# A nanobody against Flavobacteriales ribonuclease Z

A lone methionine, set among the acidic and aliphatic side chains of a helix, marked this site on ribonuclease Z from a Flavobacteriales bacterium. The target sequence may represent one domain of the protein.

Target: MKCTKTSSATIVEPKKQSITEIFTDFKIIYDDIATNNIILNLSHLENINNKNLSLFSKLIKKHKKNKKSFVLIVNETYLNKLSDEITAAPTLTEAKDLVEMEEIERDLGF

Starting nanobody: QVQLQESGGGLVQPGGSLRLSCAASGTTRRLYLMGWYRQAPGKERELVASIRGFNKKNYAESVEGRFTISRDNVKNTLYLQMNSLKPEDTAMYYCRDELTGSWGQGTQVTVSS

Computed backbone of the complex, before any changes:
């Protein structure tokens, strides 16, 4: 699992793994990146849905409660079905845009 | 300065459909936090639908199941698909950039027999 730290977020690039394996590895590293905005790239996974993403629900809620962004990159095919508890984007560029938008909102007191 | 221009309004019979568009110009920034509002004569302007990013959509109870908000990120355009229109949907419809508070000029929707 590769992590790239940028000025705006830590970008997490999983290996070619199942979502359960990705979650297991992500949990191991979470404390090291918990103070940053997070972009988790799941764009290579097929059949993304609310059920299999529920593995991340507690971490996502915890991370947002700490006033940090948690954005998933998910193939465009699956985006429209995701619940509003999940912040998702189809590409890295758009995920970075969402992090920036959320930072602006937090600065404005939204 | 972002400039918003609504279009697609008109006169339609009950049960009909319209698709409203909101074109954004005057900015290179993509507009990820957007809303559709409406104002009937003598009433307060009310939120109809909003979209945050790509998958976070909200609807007023009165339009849920009938209206669909969507975006085209390439065209920087917001849409409102309105189906099963009712006389109570008659209003001036506005799009809004929720991040900056900028409003469009509005497009009239009239639903009458």
């Amino acid at each position: 699992m590769k992590c790239t730290k940028t000025s705006s977020a830590t970008i997490v690039e999983p290996k070619k793994q199942s979502i359960t394996e990705i979650f297991t590895d992500f949990k191991i590293i979470y404390d090291d990146i918990a103070t940053n905005n997070i972009i988790l790239n799941l764009s290579h996974l097929e059949n993304i849905n609310n059920k299999n993403l529920s593995l991340f629900s507690k971490l996502i809620k915890k991370h947002k409660k700490n006033k940090k962004s948690f954005v998933l990159i998910v193939n465009e095919t699956y985006l429209n079905k995701l619940s509003d508890e999940i912040t998702a984007a189809p590409t890295l560029t758009e995920a970075k845009d969402l992090v920036e938008m959320e930072e602006i909102e937090r600065d404005l007191g939204f | 300065q972002v400039q918003l221009q609504e279009s697609g309004g008109g006169l339609v019979q009950p049960g009909g459909s319209l698709r409203l568009s909101c074109a954004a110009s005057g900015t290179t920034r993509r507009l990820y936090l957007m809303g559709w509002y409406r104002q009937a004569p003598g009433k307060e302007r009310e939120l109809v639908a909003s979209i945050r990013g790509f998958n976070k959509k909200n609807y007023a109870e009165s339009v849920e199941g009938r209206f669909t908000i969507s975006r085209d990120n390439v065209k920087n355009t917001l849409y409102l698909q309105m189906n099963s229109l009712k006389p109570e949907d008659t209003a001036m419809y506005y799009c809004r950039d929720e991040l900056t508070g900028s409003w469009g000029q509005g497009t009239q929707v009239t639903v009458s027999s």

All structures here were predicted, and every binding outcome was computed from them rather than measured. Numbering ran sequentially along each chain, without an antibody scheme. Each design changed the parent, meaning the best nanobody so far.

At the start, the nanobody's CDR1 faced the target helix at Glu94, Asp97 and Leu98. CDR2 stretched from the target's 82–90 loop and strand to Met101, Glu102 and Glu105, while CDR3 touched target Ile104.

## CDR2 and its neighbours

Design 1 combined p.Arg30Lys, p.Phe54Ser and p.Asn55Ile, and the predicted change in binding was a large decrease. No reliable pose emerged. In the parent, Arg30 paired with target Glu94, Phe54 lay against target Ala89, Pro90, Glu94 and Leu98, and Asn55 hydrogen-bonded to the target backbone at Ser83, Ile86 and Ala88. Losing the ring or the amide could have explained the result.

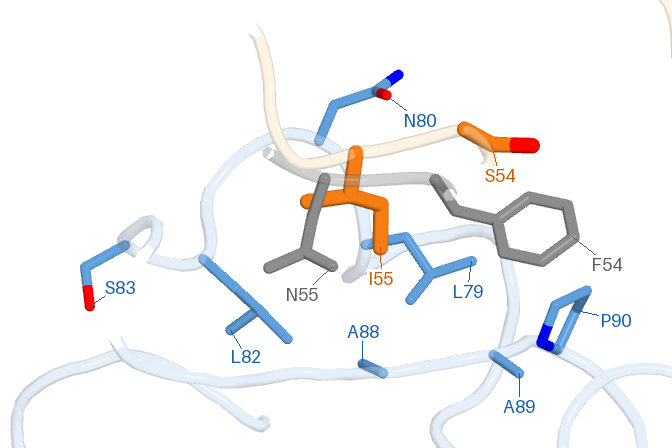
p.Asn55Ile and p.Phe54Ser overlaid on the parent's pose near target Leu82 and Pro90, with old side chains gray, new ones orange and target residues blue. Dashes in these pictures mark polar contacts in a single prediction; the text follows the consensus of the predictions, so the two can differ.

Due to p.Gly53Glu, p.Asn55Asp and p.Leu99Glu in design 2, the modelled interaction was severely undermined. The complex could not be placed with confidence. Gly53 had grazed target Leu98, and Leu99 had rested on target Ile104. The added carboxylates were probably unwelcome beside an acidic helix, and aspartate lacked the hydrogen-bond donor of Asn55.

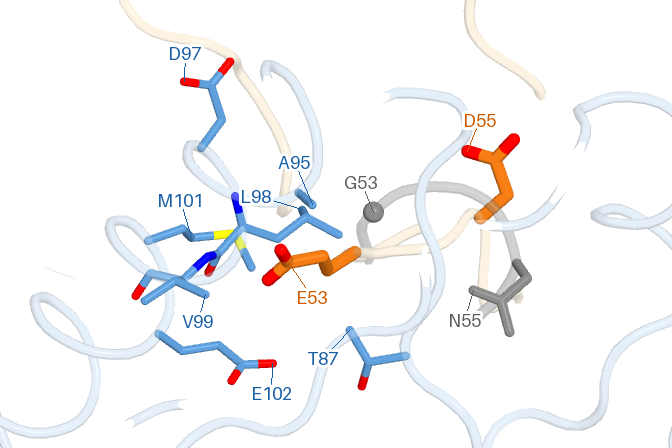
p.Asn55Asp and p.Gly53Glu overlaid on the parent's pose near target Thr87, Leu98 and Glu102.

In design 3, p.Arg52Pro with p.Gly53Asn appeared to compromise predicted binding heavily. Arg52 had lain across target Met101 and formed salt bridges with Glu102 and Glu105. Proline offered neither that reach nor that charge, and both changes may have strained the loop. The pose was left uncertain.

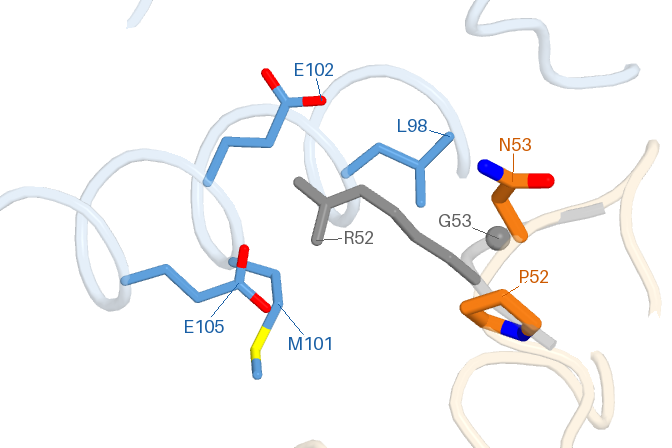
p.Arg52Pro and p.Gly53Asn near target Leu98, Met101, Glu102 and Glu105.

For design 4, carrying p.Leu33Ser and p.Arg52Lys, predicted affinity stayed about level with the parent's. Lys52 kept target Met101 and Glu105 but lost Glu102, while the nanobody's Arg30 gained a salt bridge to target Asp97. Ser33, like the leucine before it, only brushed target Met101. A long cation at 52 seemed sufficient in this setting, but the parent was retained.

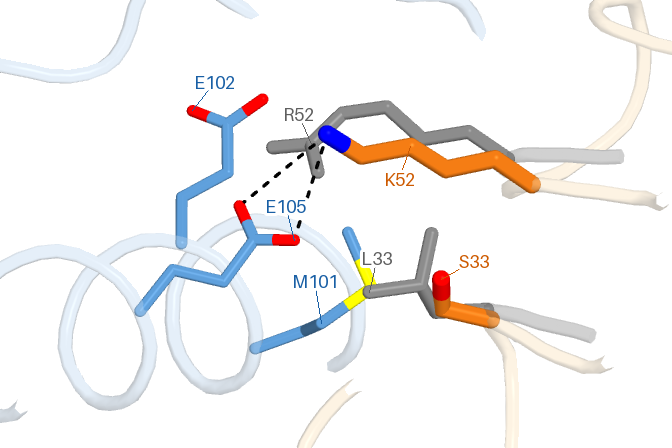
p.Arg52Lys and p.Leu33Ser near target Met101, Glu102 and Glu105.

Had p.Arg29Phe been adopted from design 5, the target was expected to be held about equally tightly. Neither side chain at this CDR1 position made lasting contact. Elsewhere, the nanobody's Tyr32 shifted from target Asp97 to Glu102 and Glu105, Arg30 picked up Asp97, and Arg52 left Met101. The rearrangement brought no net benefit and was not kept.

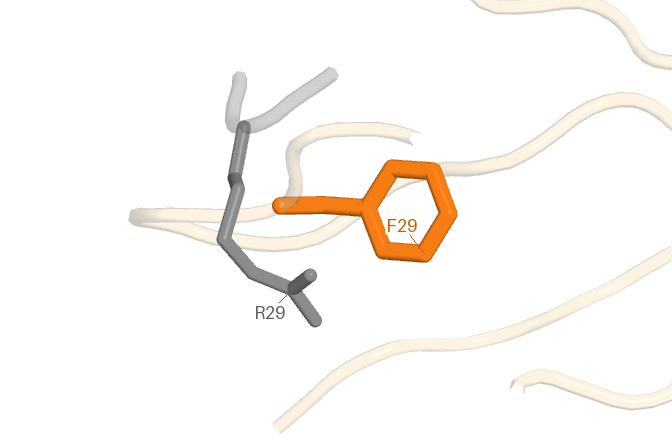
p.Arg29Phe, with no target residue near enough to draw.

Design 6 carried p.Phe54Leu alone, and the computed effect on binding was a steep decrease. No dependable pose remained. Leucine was still hydrophobic, so greasiness alone was evidently insufficient. The broad, flat ring probably spanned the gap between target Pro90 and Leu98 in a way a shorter, branched side chain could not.

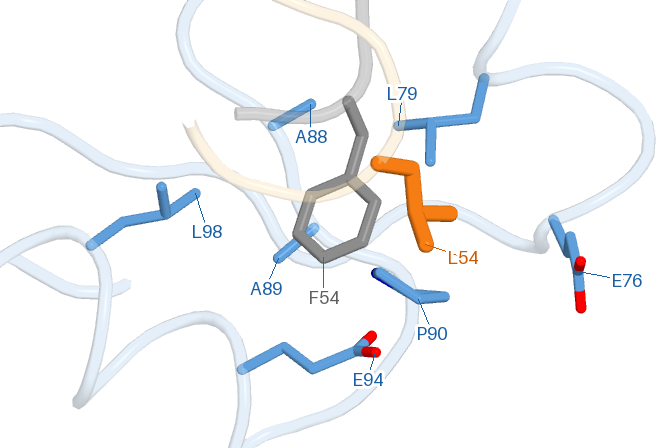
p.Phe54Leu near target Ala89, Pro90, Glu94 and Leu98.

With p.Leu33Asp, p.Arg52His and p.Asn55Phe in design 7, the predicted interaction was badly weakened. The model settled on no clear arrangement. Asp33 put negative charge where leucine had skimmed target Glu105, His52 was shorter than arginine and largely neutral, and Phe55 had no side-chain group for bonding to the target backbone. Any of these could have contributed.

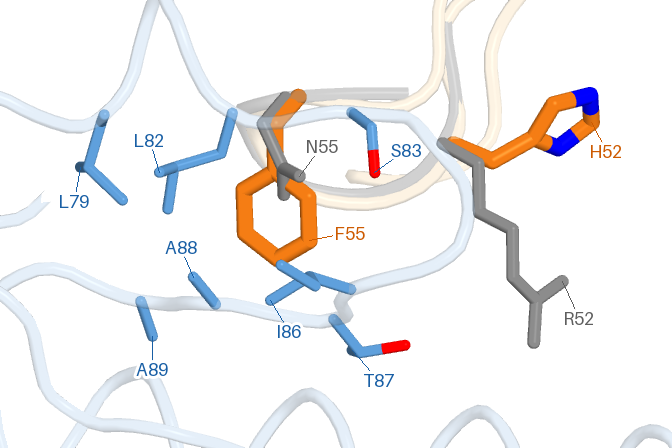
p.Asn55Phe and p.Arg52His overlaid on the parent's pose near target Leu82, Ile86 and Ala88.

Design 8 paired p.Phe54Thr with p.Lys56Ser and appeared to impair modelled binding greatly, leaving no credible pose. Lys56 had leaned on target Asp84 and hydrogen-bonded to Thr87, though it sat near the like charge of target Lys64. Since replacing the ring at 54 had been costly by itself, this said little about position 56.

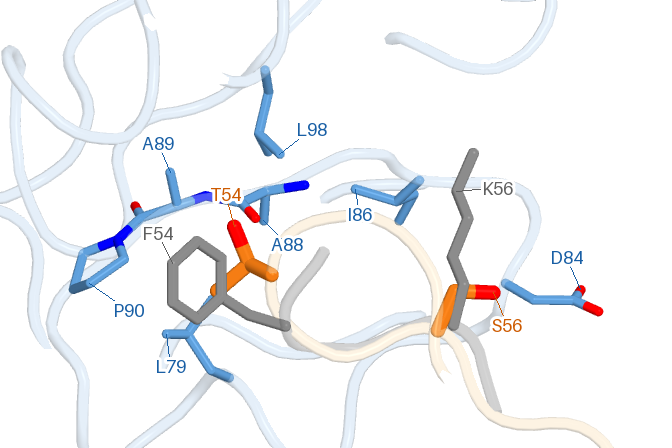
p.Phe54Thr and p.Lys56Ser overlaid on the parent's pose near target Asp84, Pro90 and Leu98.

For design 9, with only p.Arg52Leu, predicted affinity fell sharply. The pose became unreliable. Leucine might have suited target Met101, but it could not pair with Glu102 or Glu105. Set beside the tolerated lysine of design 4, this suggested that position 52 needed positive charge on a long side chain.

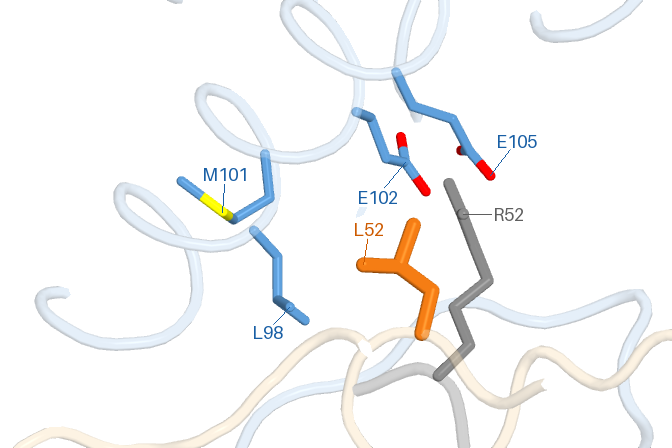
p.Arg52Leu near target Met101, Glu102 and Glu105.

Were p.Arg30Lys, p.Asn55Gln and p.Asn58His adopted from design 10, the target was predicted to be held more tightly. This became the parent. The longer Gln55 touched target Leu79 in place of Leu82 and kept a backbone hydrogen bond only at Ile86. Lys30 gave up the salt bridge to target Glu94 and merely grazed Asp97, while position 58 still made no steady contact. These contacts did not explain the gain.

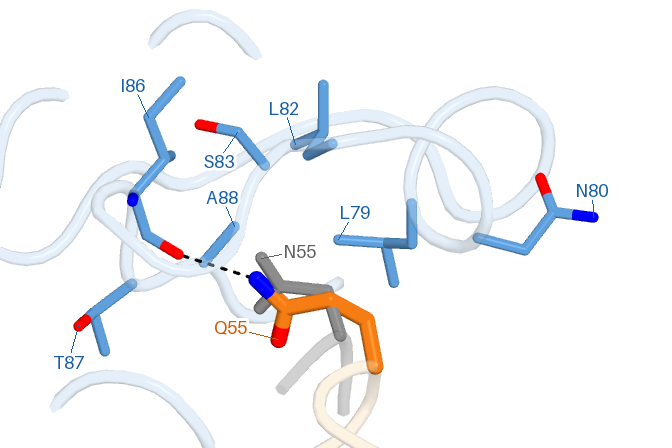
p.Asn55Gln near target Leu79, Leu82, Ser83, Ile86 and Ala88.

## CDR3, CDR2 and the target helix

Design 11 introduced p.Arg52Thr, p.Phe54Leu and p.Leu99His, and the predicted binding change was a large decrease. No trustworthy pose was found. It removed both the cation and the ring, each costly to replace alone. That obscured any effect of histidine at 99, where this parent's leucine had contacted target Ile104, Glu105 and Phe110.

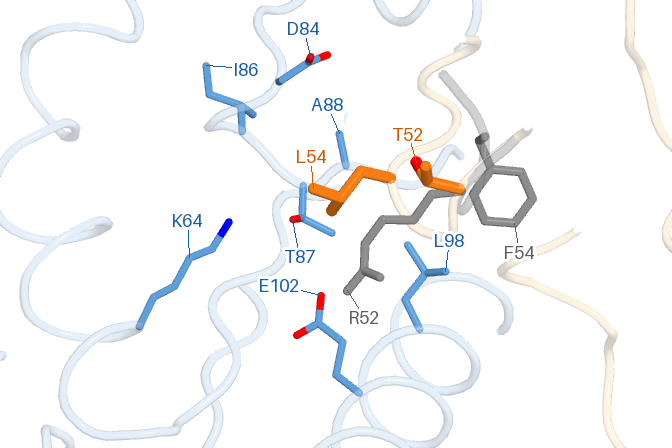
p.Phe54Leu and p.Arg52Thr overlaid on the parent's pose near target Thr87, Leu98 and Glu102.

Due to p.Thr100Tyr in design 12, the modelled interaction was reinforced. Thr100 had made no lasting contact, whereas the tyrosine reached target Ile104 and Leu108. These residues, one helical turn apart, offered a nonpolar surface that the ring probably helped bury. The change was carried forward.

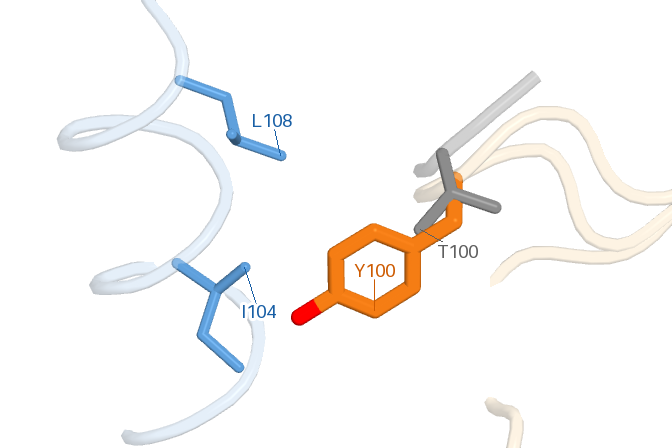
p.Thr100Tyr beside target Ile104 and Leu108.

In design 13, p.Arg52Lys with p.Phe54Tyr appeared to compromise predicted binding severely. Lys52 kept target Glu105 but lost Glu102, and Tyr54 touched the same residues as phenylalanine. The nanobody's Tyr32 moved from target Asp97 to Met101 and Glu105, Lys30 settled against Asp97, and framework Asn73 lost its hydrogen bond to target Glu94. Lysine had been tolerated in design 4, so the added hydroxyl was suspect, although it was not tested alone.

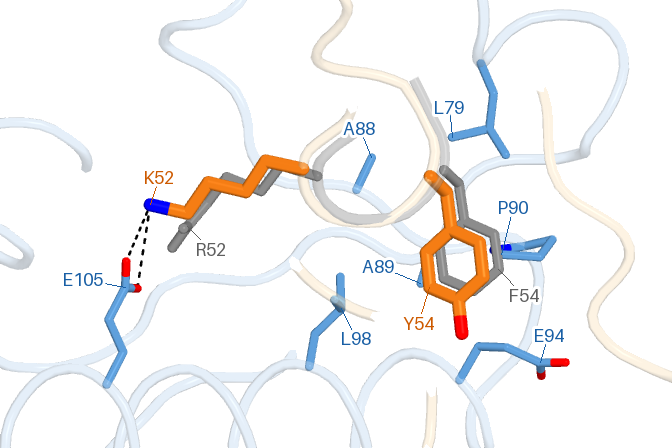
p.Phe54Tyr and p.Arg52Lys near target Pro90, Glu94, Leu98 and Glu105.

For design 14, with p.Leu33Asn and p.Leu99Val, predicted affinity rose, and it became the parent. Asn33 hydrogen-bonded to target Glu105, which leucine had only skimmed. Val99 kept target Ile104 and Glu105 and added Met101, though the nanobody's Asn73 lost its bond to Glu94. A donor beside the carboxylate and a compact hydrophobe against the helix both made chemical sense, but their contributions could not be separated.

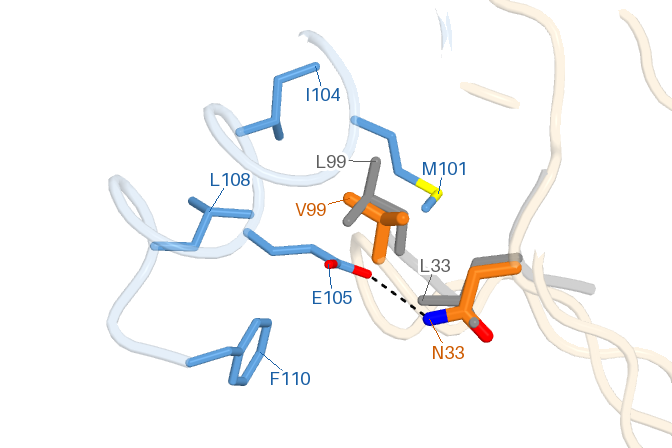
p.Leu99Val and p.Leu33Asn near target Met101, Ile104 and Glu105.

## The target's loop and strand

Had the reversion p.Gln55Asn been adopted from design 15, the target was expected to be held just about as tightly. Asn55 left target Leu79, returned to Leu82 and regained backbone hydrogen bonds at Ser83 and Ala88 alongside Ile86. Either amide apparently served, which cautioned against crediting glutamine for the gain in design 10. The parent kept Gln55.

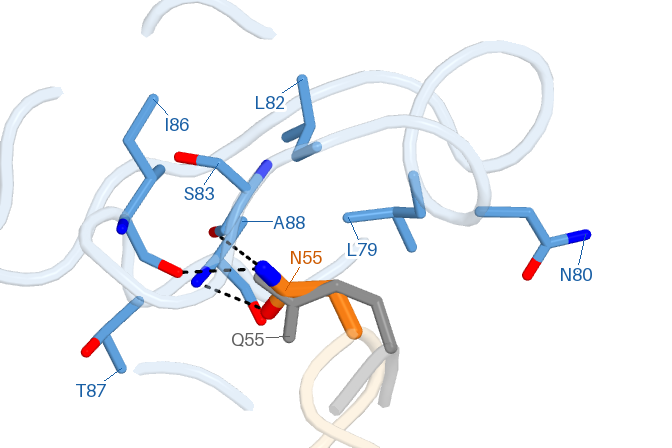
p.Gln55Asn near target Leu79, Leu82, Ser83, Ile86 and Ala88.

Design 16 joined p.Phe54Met to p.Gln55Asn, and the computed change in binding was a decrease. Met54 retained target Ala89, Pro90 and Glu94 but missed Leu98. Asn55 made the same contacts as glutamine, and the nanobody's Asn73 recovered its bond to Glu94. Because the reversion alone had been neutral, methionine was the likely cause, perhaps filling the ring's space only in part.

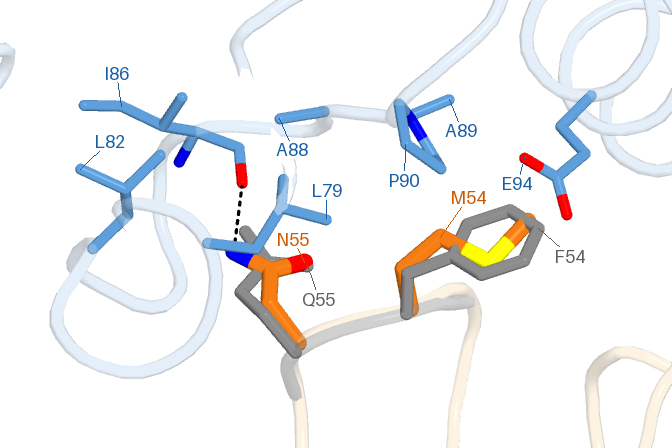
p.Phe54Met and p.Gln55Asn near target Leu79, Ile86, Pro90 and Glu94.

Owing to p.Gln55Met in design 17, the predicted interaction was greatly undermined. Methionine nestled against target Leu79, Leu82 and Ile86, but the hydrogen bond to the Ile86 backbone disappeared. With side chains of such similar length, the result suggested that extra nonpolar contact could not replace an amide bonded to the backbone.

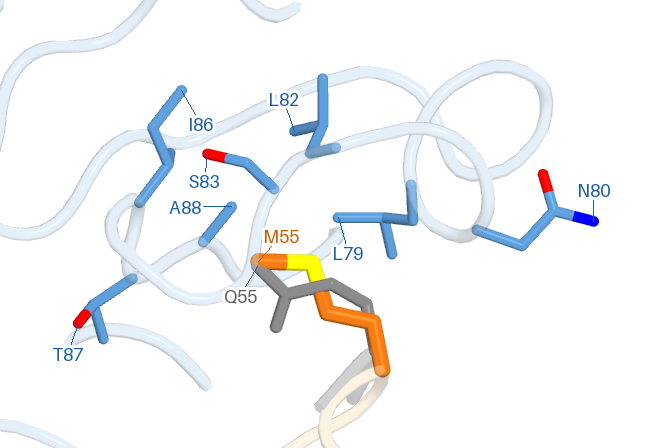
p.Gln55Met near target Leu79, Leu82 and Ile86.

## The aromatic contacts

In design 18, p.Phe54Tyr, p.Val99Pro and p.Tyr100Leu appeared to damage predicted binding heavily. The pose was too uncertain to assign contacts. Tyrosine at 54 was again suspect, but proline could also have distorted CDR3, and leucine removed the ring that had covered target Ile104 and Leu108.

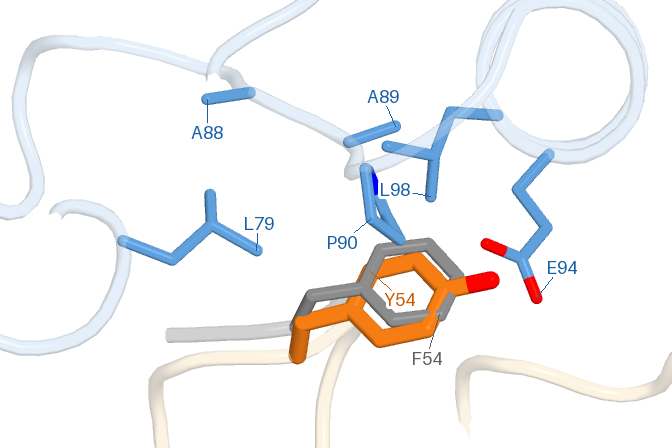
p.Phe54Tyr near target Ala89, Pro90, Glu94 and Leu98.

For design 19, carrying p.Tyr32Ser, p.Val99Tyr and p.Tyr100Ile, predicted affinity dropped far below the parent's. No convincing pose was obtained. Tyr32 had hydrogen-bonded to target Asp97 and rested on Leu98, probably beyond the reach of serine. Tyr99 may have crowded the helix, and Ile100 lacked the ring, so no single cause could be assigned.

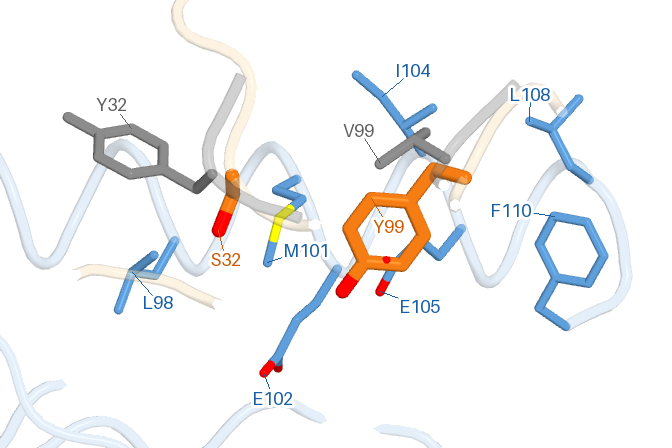
p.Val99Tyr and p.Tyr32Ser overlaid on the parent's pose near target Leu98, Met101 and Ile104.

## What the target favored

Design 14 was the best overall, with a confidently modelled interface and predicted binding far better than at the start. It carried p.Arg30Lys, p.Leu33Asn, p.Asn55Gln, p.Asn58His, p.Leu99Val and p.Thr100Tyr.

Final nanobody: QVQLQESGGGLVQPGGSLRLSCAASGTTRKLYNMGWYRQAPGKERELVASIRGFQKKHYAESVEGRFTISRDNVKNTLYLQMNSLKPEDTAMYYCRDEVYGSWGQGTQVTVSS

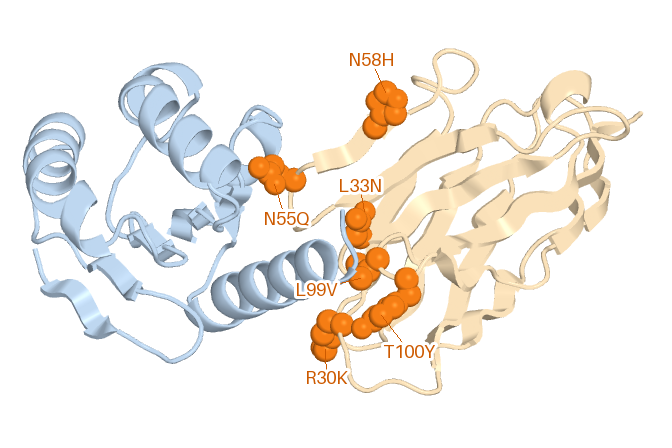
The final complex, with the target pale blue, the nanobody pale orange and side chains that differ from the start shown as orange spheres.

The predictions favored a CDR2 with a long cation at 52 for target Glu102 and Glu105, phenylalanine at 54 between target Pro90 and Leu98, and either amide at 55 for the target backbone at Ile86. Tyrosine at 100 extended the interface over target Ile104 and Leu108.

Less well isolated were the nanobody's Tyr32 against target Asp97, Asn33 bonded to Glu105, Lys56 beside Asp84 and Thr87, and a compact Val99 against Met101 and Ile104.

The predictions argued against removing the charge at 52, replacing the ring at 54 or trading the amide at 55 for a hydrophobe. On evidence from combined changes only, they also discouraged tyrosine at 54, prolines in the contact loops and added acidic side chains facing this acidic helix.